# Antibody variants against a Like-Sm ribonucleoprotein core

Target, the Like-Sm ribonucleoprotein core from Thermoproteota (residues unprefixed): MSQQRPASPLRVLREARNRVILVKLKDGSEYIGKLELTDGTMNLILSDCVEVDSETMEPKVKYGRVLIRGSMVVFVSVDYELYGKLPEVSGA

Starting Fv (heavy chain H:, light chain L:, each numbered sequentially): VH: QVQLVQSGAEVKKPGSSVKVSCKASGGSFDDYWMHWVRQAPGQGLEWIGRILPVVGYVNYNQKFKGRATITADKSTSTAYMELSSLRSEDTAVYYCARLLNLKSYVLGYWGQGTLVTVSS VL: QIQLTQSPSSLSASVGDRVTITCSASSSSKYFYWYQQKPGKAPKAWIYYISNLVSGVPSRFSGSGSGTDYTLTISSLQPEDFATYYCQQISRSSYTFGGGTKVEIK

Predicted complex (target, then binder):
Amino acid sequence: MSQQRPASPLRVLREARNRVILVKLKDGSEYIGKLELTDGTMNLILSDCVEVDSETMEPKVKYGRVLIRGSMVVFVSVDYELYGKLPEVSGA
Amino acid sequence: QVQLVQSGAEVKKPGSSVKVSCKASGGSFDDYWMHWVRQAPGQGLEWIGRILPVVGYVNYNQKFKGRATITADKSTSTAYMELSSLRSEDTAVYYCARLLNLKSYVLGYWGQGTLVTVSS
Amino acid sequence: QIQLTQSPSSLSASVGDRVTITCSASSSSKYFYWYQQKPGKAPKAWIYYISNLVSGVPSRFSGSGSGTDYTLTISSLQPEDFATYYCQQISRSSYTFGGGTKVEIK
């Protein structure tokens, strides 16, 4: 994939659709989930969403499919590697 | 209670691959990290990596440099660890282990171990 | 990357003795654990978060530590305590076991 022009932050996020992402919220909580959908205000729909401990990534709470309001988001790590594999294992 | 049952012992030649399975029963499979840990004869414990089956997220010990592949099949509650390009120093007992609970994060459930012997 | 130095590598002690095993880490963390392993068997979880006994572990066992130095103590060694003990520390992406301490009775 080539990145010839500056990408908008929202395009980078939309390109992470169907990938597992990490989301940190304003209250300090962190979540791992598969990005299903995002919109122009960074609202996120995640599937298979799990809240994790910020120091160890150990699971705390399983939320399943959730909407996260963009106003609560501090950052999203899209883990989009131009050179490597994504950390993904399909379930049946 | 939670039980982890691993596939049987294997004898492999250098340069080949091995895939060890770990079937979980008696508890939730999807919501806990499943870890892989090995122990060479007379040696200590070495962490290989882990998978969180609900999302399919995997962490690896960098020492295995892409030789290890950890996967999970949620429909059968089975985790797999594949190690490629085997060498004699990969001879070890391979364990799967699951967290005891989400409060302690200690590895409280262990499989019986799978002996992998790499010899020419 | 976490490094753990466990000492001694082995020790011999009599029934009733106080036994102390140490584990020195390259960095500090409350996510610090101990495991007991008997020959031919998988490890058993023993102590979590430095000092909390896993259910079923006898009260003669205790864990302590701060900063980078951690200890496991057996106040009065019993015959069933013959085993190898491993320390462990974890972080976001790193899981490390110590080299082990073999406790021999006698």

Every structure and effect on binding described here is computed, not measured.

## Design 1: L:I90R

What does L:I90R, in CDR-L3, do to the starting design?

Result: A large predicted gain makes this the incumbent. Isoleucine only rests against T56, in a target loop. Arginine keeps that contact, hydrogen-bonds to the T56 backbone and forms a salt bridge with E58. A long, positive side chain probably suits this acidic loop, though the pose and several heavy-chain contacts also change.

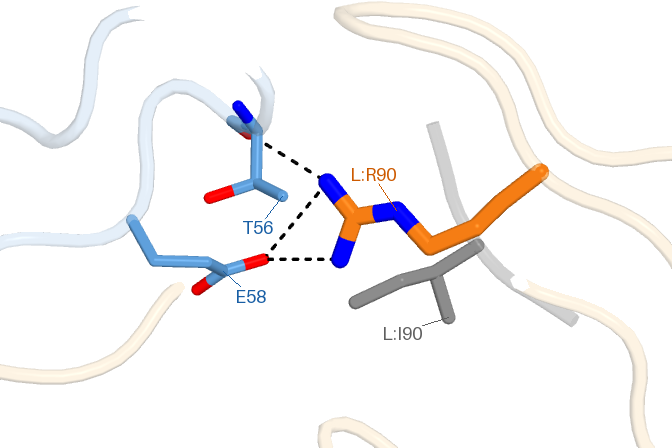
L:I90R beside T56 and E58, with the old side chain gray, the new one orange and target residues blue. The close-ups each come from a single predicted structure, whose polar contacts are dashed; the text follows the consensus of the predictions, so the two can differ.

## Design 2: H:L99F

How does an aromatic ring fare in CDR-H3, as H:L99F?

Result: Computed binding goes down. Phenylalanine lies against E58 as leucine does, but H:W33 loses its contact there, suggesting that the ring crowds its neighbours. A new salt bridge between H:K74 and D48 does not compensate.

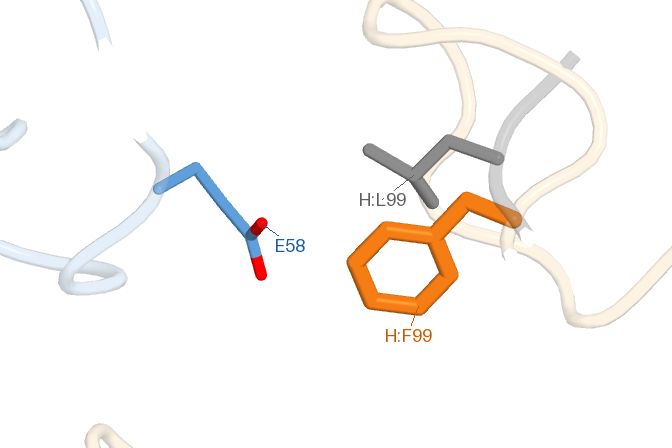
H:L99F beside target E58.

## Design 3: H:W33I, H:V55T, H:Y105R

What follows from H:W33I, H:V55T and H:Y105R, one in each heavy-chain CDR?

Result: The design is far inferior by the score. H:I33 lacks tryptophan's hydrogen bond to the M57 backbone, and H:T55 trades V20, G33 and D48 for V50. H:R105 pairs with E58, but H:R50 stops doing so, so one salt bridge merely replaces another. No single edit can be blamed.

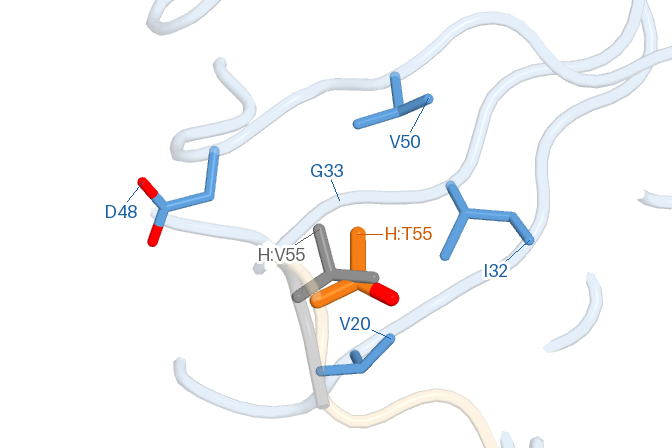
H:V55T among target V20, I32, G33, D48 and V50.

## Design 4: H:L99Y, H:Y105R, L:R92M

How do the two CDR3 loops respond to H:L99Y, H:Y105R and L:R92M?

Result: The predicted loss is large. The variant cannot be placed reliably, so its contacts are unknown. In the incumbent, both heavy-chain positions touch E58, and L:R92 makes a salt bridge with E30 that neutral methionine could not supply.

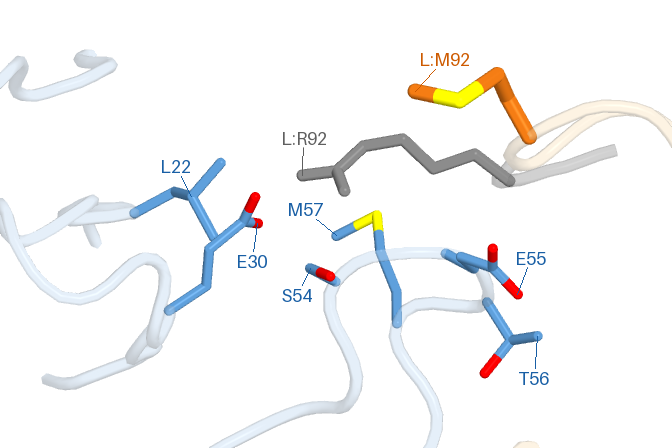
L:R92M overlaid on the incumbent's pose, near target E30, S54 and M57.

## Design 5: H:D31S, H:R50Y, L:R90T

What happens when H:D31S, H:R50Y and L:R90T swap charged CDR residues for neutral, polar ones?

Result: By the model, the antibody is much less likely to bind. No dependable pose emerges. The replaced residues all form salt bridges, H:D31 with K62 and both arginines with E58, so their combined removal is a plausible cause.

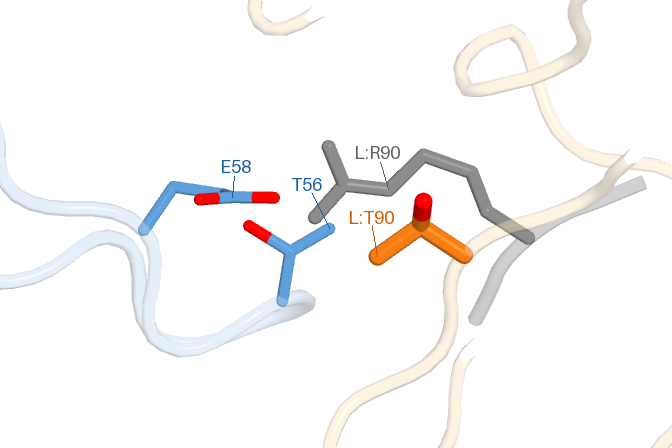
L:R90T with target T56 and E58.

## Design 6: H:L99G

What is the effect of H:L99G, which removes a CDR-H3 side chain?

Result: Computed binding is about unchanged, and the incumbent stays. Leucine's contact with E58 disappears and glycine makes no lasting replacement, so that contact seems dispensable.

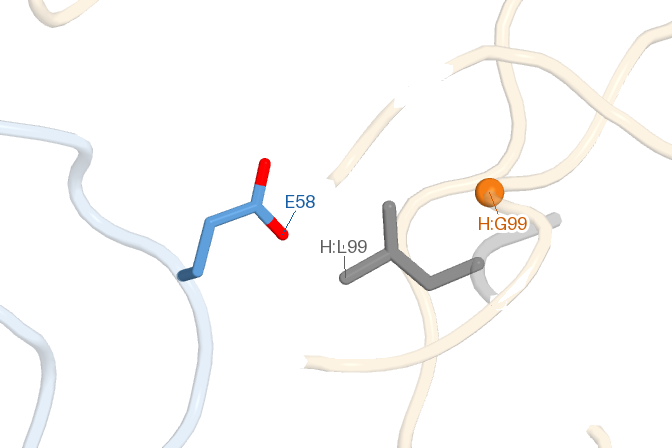
H:L99G near target E58.

## Design 7: H:V55Y

How does CDR-H2 take H:V55Y?

Result: Computed binding goes down sharply, and the model finds no trustworthy pose. Valine fits against D48 and the strand residues V20, I32 and G33. Tyrosine is probably too large for so close an approach.

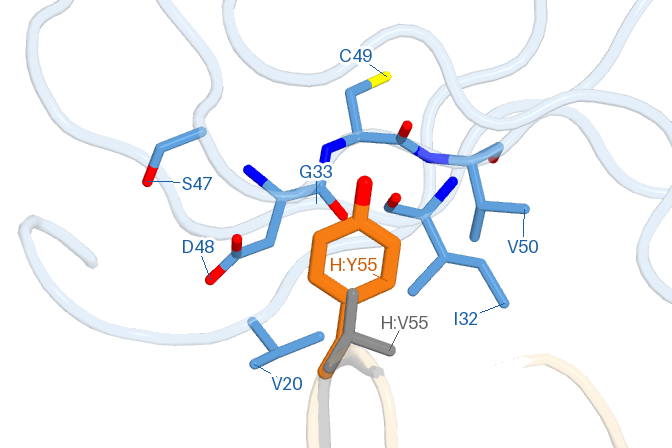
H:V55Y overlaid on the incumbent's pose, near target V20, I32, G33 and D48.

## Design 8: H:L52D

What does H:L52D, a negative charge in CDR-H2, bring?

Result: A predicted loss. Leucine rests on P59, whereas aspartate only grazes V50. The pose moves, and H:W33 loses its hydrogen bond to M57. A carboxylate, costly to strip of water, is probably a poor partner for these nonpolar residues.

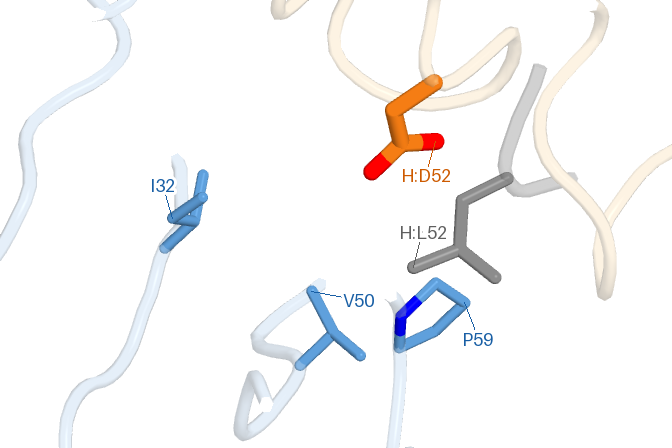
H:L52D beside target I32, V50 and P59.

## Design 9: H:W33Y, H:L52Y, L:S93Y

How do tyrosines in CDR-H1, CDR-H2 and CDR-L3 fare, as H:W33Y, H:L52Y and L:S93Y?

Result: The design is superior by the score and becomes the incumbent. In a shifted pose, H:Y33 keeps the M57 backbone hydrogen bond and adds P59 to its contacts. H:Y52 covers V50 as well as P59, and L:Y93 lies against M57 and L86, where serine only brushes M57. Broader nonpolar contact may explain the predicted gain, but the credit cannot be divided.

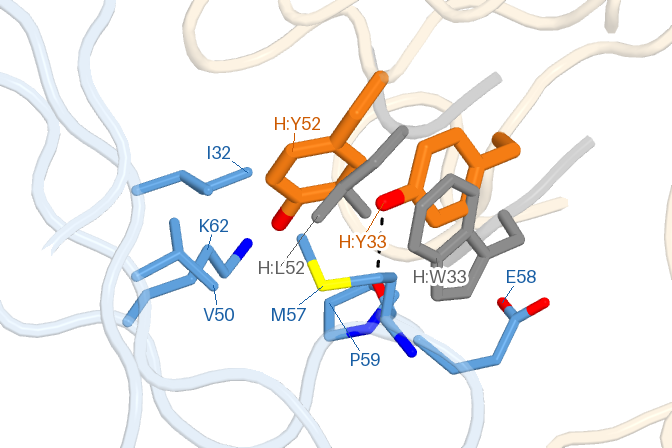
H:W33Y and H:L52Y around target V50, M57, E58 and P59.

## Design 10: L:R90K, L:R92N, L:Y93N

What comes of editing CDR-L3 with L:R90K, L:R92N and L:Y93N?

Result: A large predicted loss. Lysine preserves the T56 hydrogen bond and the E58 salt bridge, but both asparagines merely skim the target. The E30 salt bridge, S54 hydrogen bond and their predecessors' packing against M57 are gone. This suggests that the short amides lack reach, although the edits are not separated.

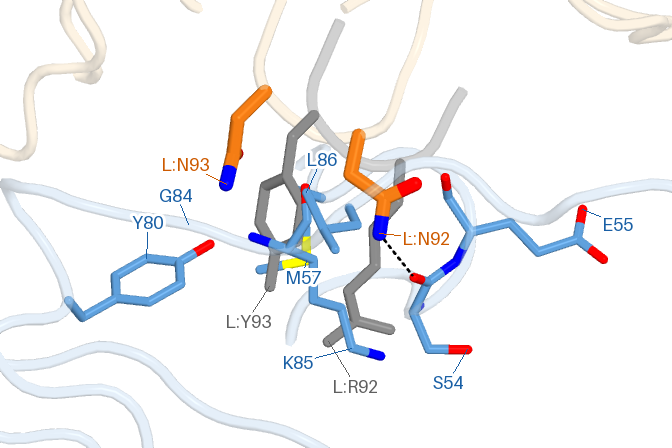
L:R92N and L:Y93N near target S54, E55, M57, K85 and L86.

## Design 11: H:D30G

Does H:D30G, in CDR-H1, change the prediction?

Result: The design is about level by the score, and the incumbent keeps aspartate. Either residue makes only glancing contact with K62, so there is apparently little to lose in this pose.

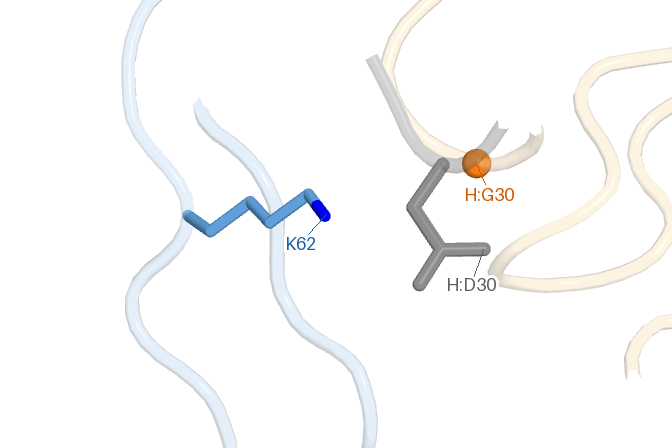
H:D30G near target K62.

## Design 12: H:Y33W, H:R50V, L:Y31K

How do H:Y33W, H:R50V in CDR-H2 and L:Y31K in CDR-L1 combine?

Result: The design is much less likely to bind, by the model. The pose shifts, H:W33 lacks the M57 backbone hydrogen bond, and H:V50 gives up the E58 salt bridge. L:K31 exchanges a hydrogen bond to E55 for a salt bridge with D53. The lost polar contacts appear to outweigh the new ones.

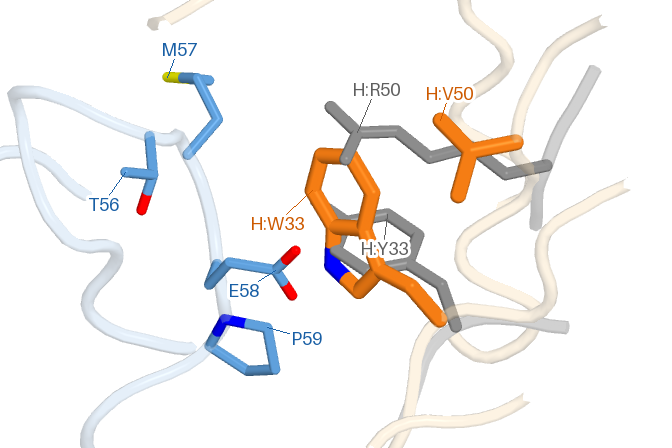
H:Y33W and H:R50V beside target T56, M57, E58 and P59.

## Design 13: L:R92L

What does L:R92L, a nonpolar replacement in CDR-L3, do alone?

Result: Computed binding goes down. Leucine touches E55, T56, M57 and K85, but cannot reproduce arginine's salt bridge with E30 or hydrogen bond to the S54 backbone. Packing alone seems an incomplete substitute.

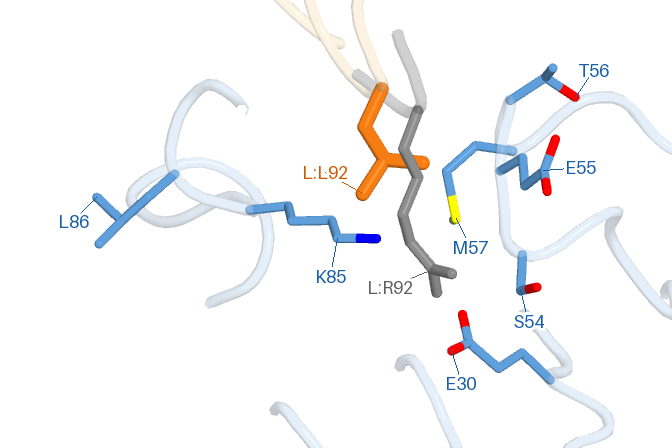
L:R92L among target E30, S54, E55, T56, M57 and K85.

## Design 14: H:V55P

How does CDR-H2 take H:V55P?

Result: A predicted gain makes this the incumbent. Proline keeps valine's contacts with V20, I32 and G33, though not D48. Elsewhere, H:D30 gains a salt bridge and a backbone hydrogen bond with K62, and H:L102 meets P59. The compact ring may steady the loop, since its own contacts do not explain the improvement.

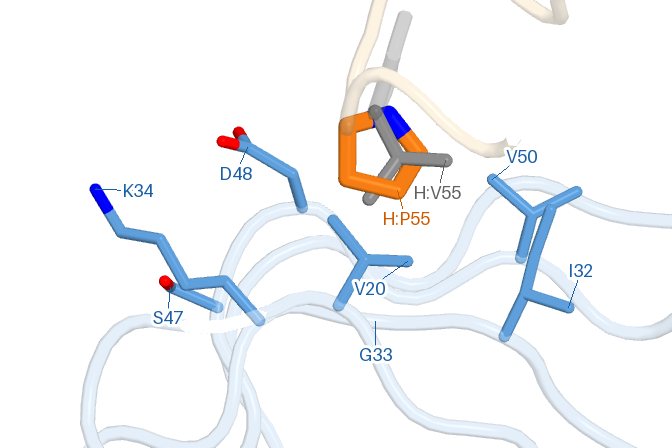
H:V55P beside target V20, I32, G33 and D48.

## Design 15: L:Y93I

What happens when L:Y93I trades a CDR-L3 ring for a branched side chain?

Result: The design is far inferior by the score. Isoleucine still touches M57 and adds G84 and K85, but the antibody repositions. Despite some new heavy-chain contacts, H:D31 loses its K62 salt bridge, H:Y33 its packing against M57 and H:Y52 its contact with I32. The cost probably lies in this wider rearrangement.

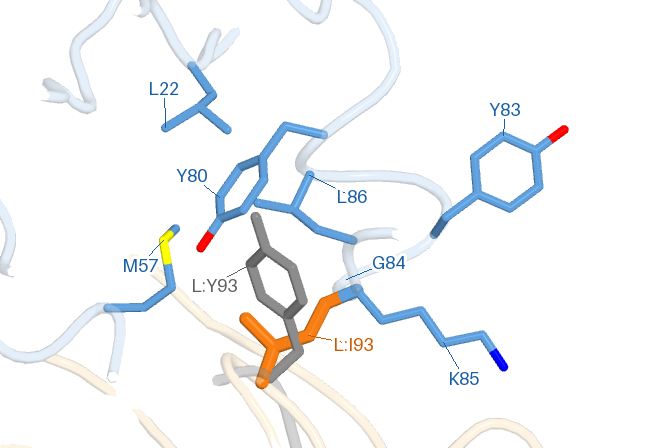
L:Y93I near target M57, G84 and K85.

## Design 16: H:Y52V, H:G56E, L:Y31E

What do H:Y52V and H:G56E in CDR-H2 do alongside L:Y31E?

Result: Computed binding goes down steeply. With no reliable pose, only the old contacts offer clues. Valine is probably too small to span I32, V50 and P59 as tyrosine does, H:E56 would bring charge near V20, and L:E31 could repel E55, the former hydrogen-bond partner at that position.

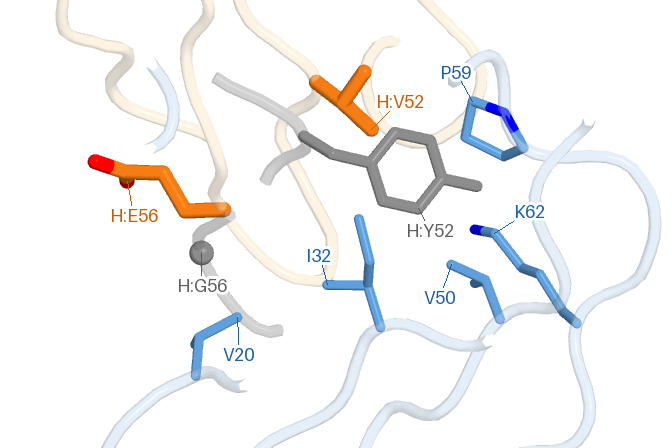
H:Y52V and H:G56E with target V20, I32, V50 and P59.

## Design 17: H:Y33L

How does H:Y33L, an aliphatic replacement in CDR-H1, compare?

Result: It brings a large predicted loss. Tyrosine lies along M57, E58 and P59 and hydrogen-bonds to the M57 backbone, while leucine reaches only P59. H:Y52 takes over the M57 contacts but leaves V50, and H:R50 loses its E58 salt bridge. The position seems to need a ring that can donate a hydrogen bond.

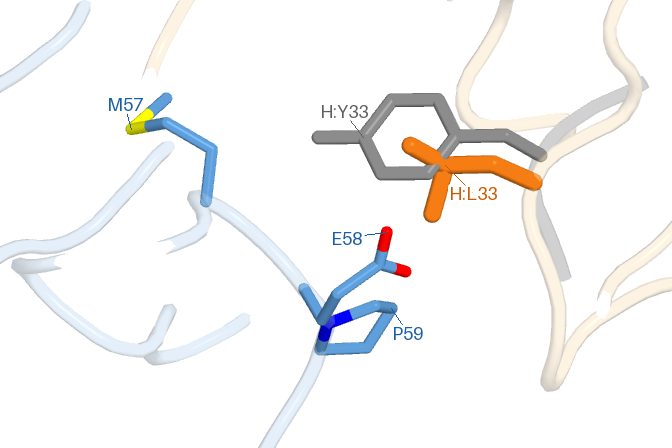
H:Y33L beside target M57, E58 and P59.

## Design 18: H:D30T, H:Y33W, H:P55V

What follows when H:D30T joins the reversions H:Y33W and H:P55V?

Result: The design is inferior by the score. Threonine hydrogen-bonds to K62 but cannot form aspartate's salt bridge. Tryptophan keeps the M57 hydrogen bond but misses P59, and valine exchanges G33 for D48. H:L102 also leaves P59. Any of these changes could contribute.

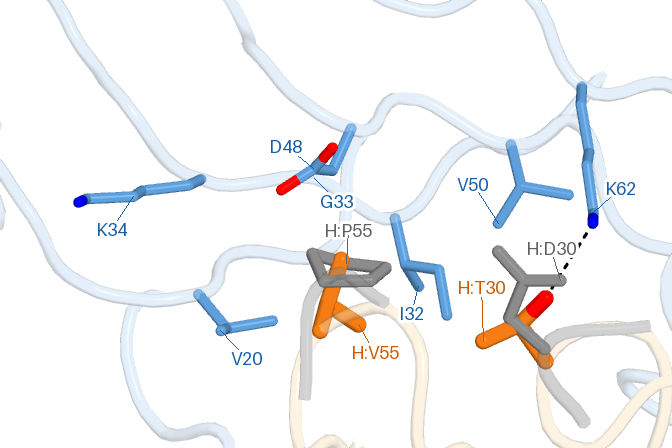
H:P55V and H:D30T with target V20, I32, G33, D48 and K62.

## The combination H:W33Y, H:L52Y, H:V55P, L:I90R, L:S93Y

Design 14 is the best overall, with a confidently modelled interface and a large predicted gain over the start.

Its sequence: VH: QVQLVQSGAEVKKPGSSVKVSCKASGGSFDDYYMHWVRQAPGQGLEWIGRIYPVPGYVNYNQKFKGRATITADKSTSTAYMELSSLRSEDTAVYYCARLLNLKSYVLGYWGQGTLVTVSS VL: QIQLTQSPSSLSASVGDRVTITCSASSSSKYFYWYQQKPGKAPKAWIYYISNLVSGVPSRFSGSGSGTDYTLTISSLQPEDFATYYCQQRSRYSYTFGGGTKVEIK

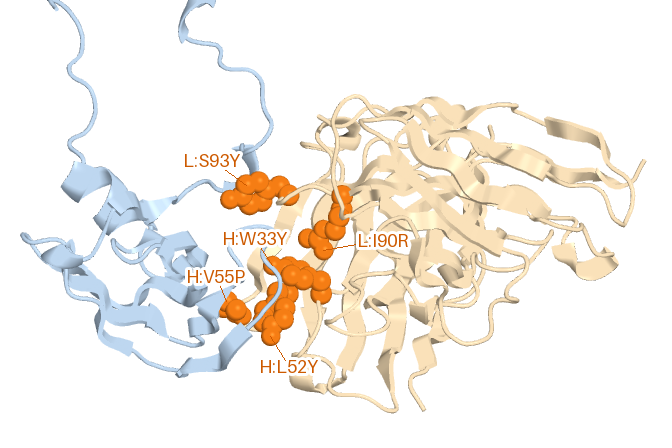
The whole complex, with the target pale blue, the binder pale orange and side chains that differ from the start as orange spheres.

## What this target wants

The predictions favor surrounding the target loop from S54 to P59 with positive charges and aromatic rings. Arginines at L:90 and H:50 pair with E58, and another at L:92 reaches E30 and the S54 backbone. H:33 suits an aromatic hydrogen-bond donor for the M57 backbone, while tyrosine at L:93 lies against M57. Further tyrosines, L:Y31, L:Y95 and H:Y105, line the same loop.

On the neighbouring strands, the model favors a broad, uncharged side chain at H:52 and a compact one at H:55, where proline does best of those tried. Aspartates at H:30 and H:31 complement K62.

The predictions argue against aromatic bulk at H:55 or H:99, aspartate at H:52, aliphatic replacements for the rings at H:33 and L:93, and neutral replacements for the arginines facing E30 and E58.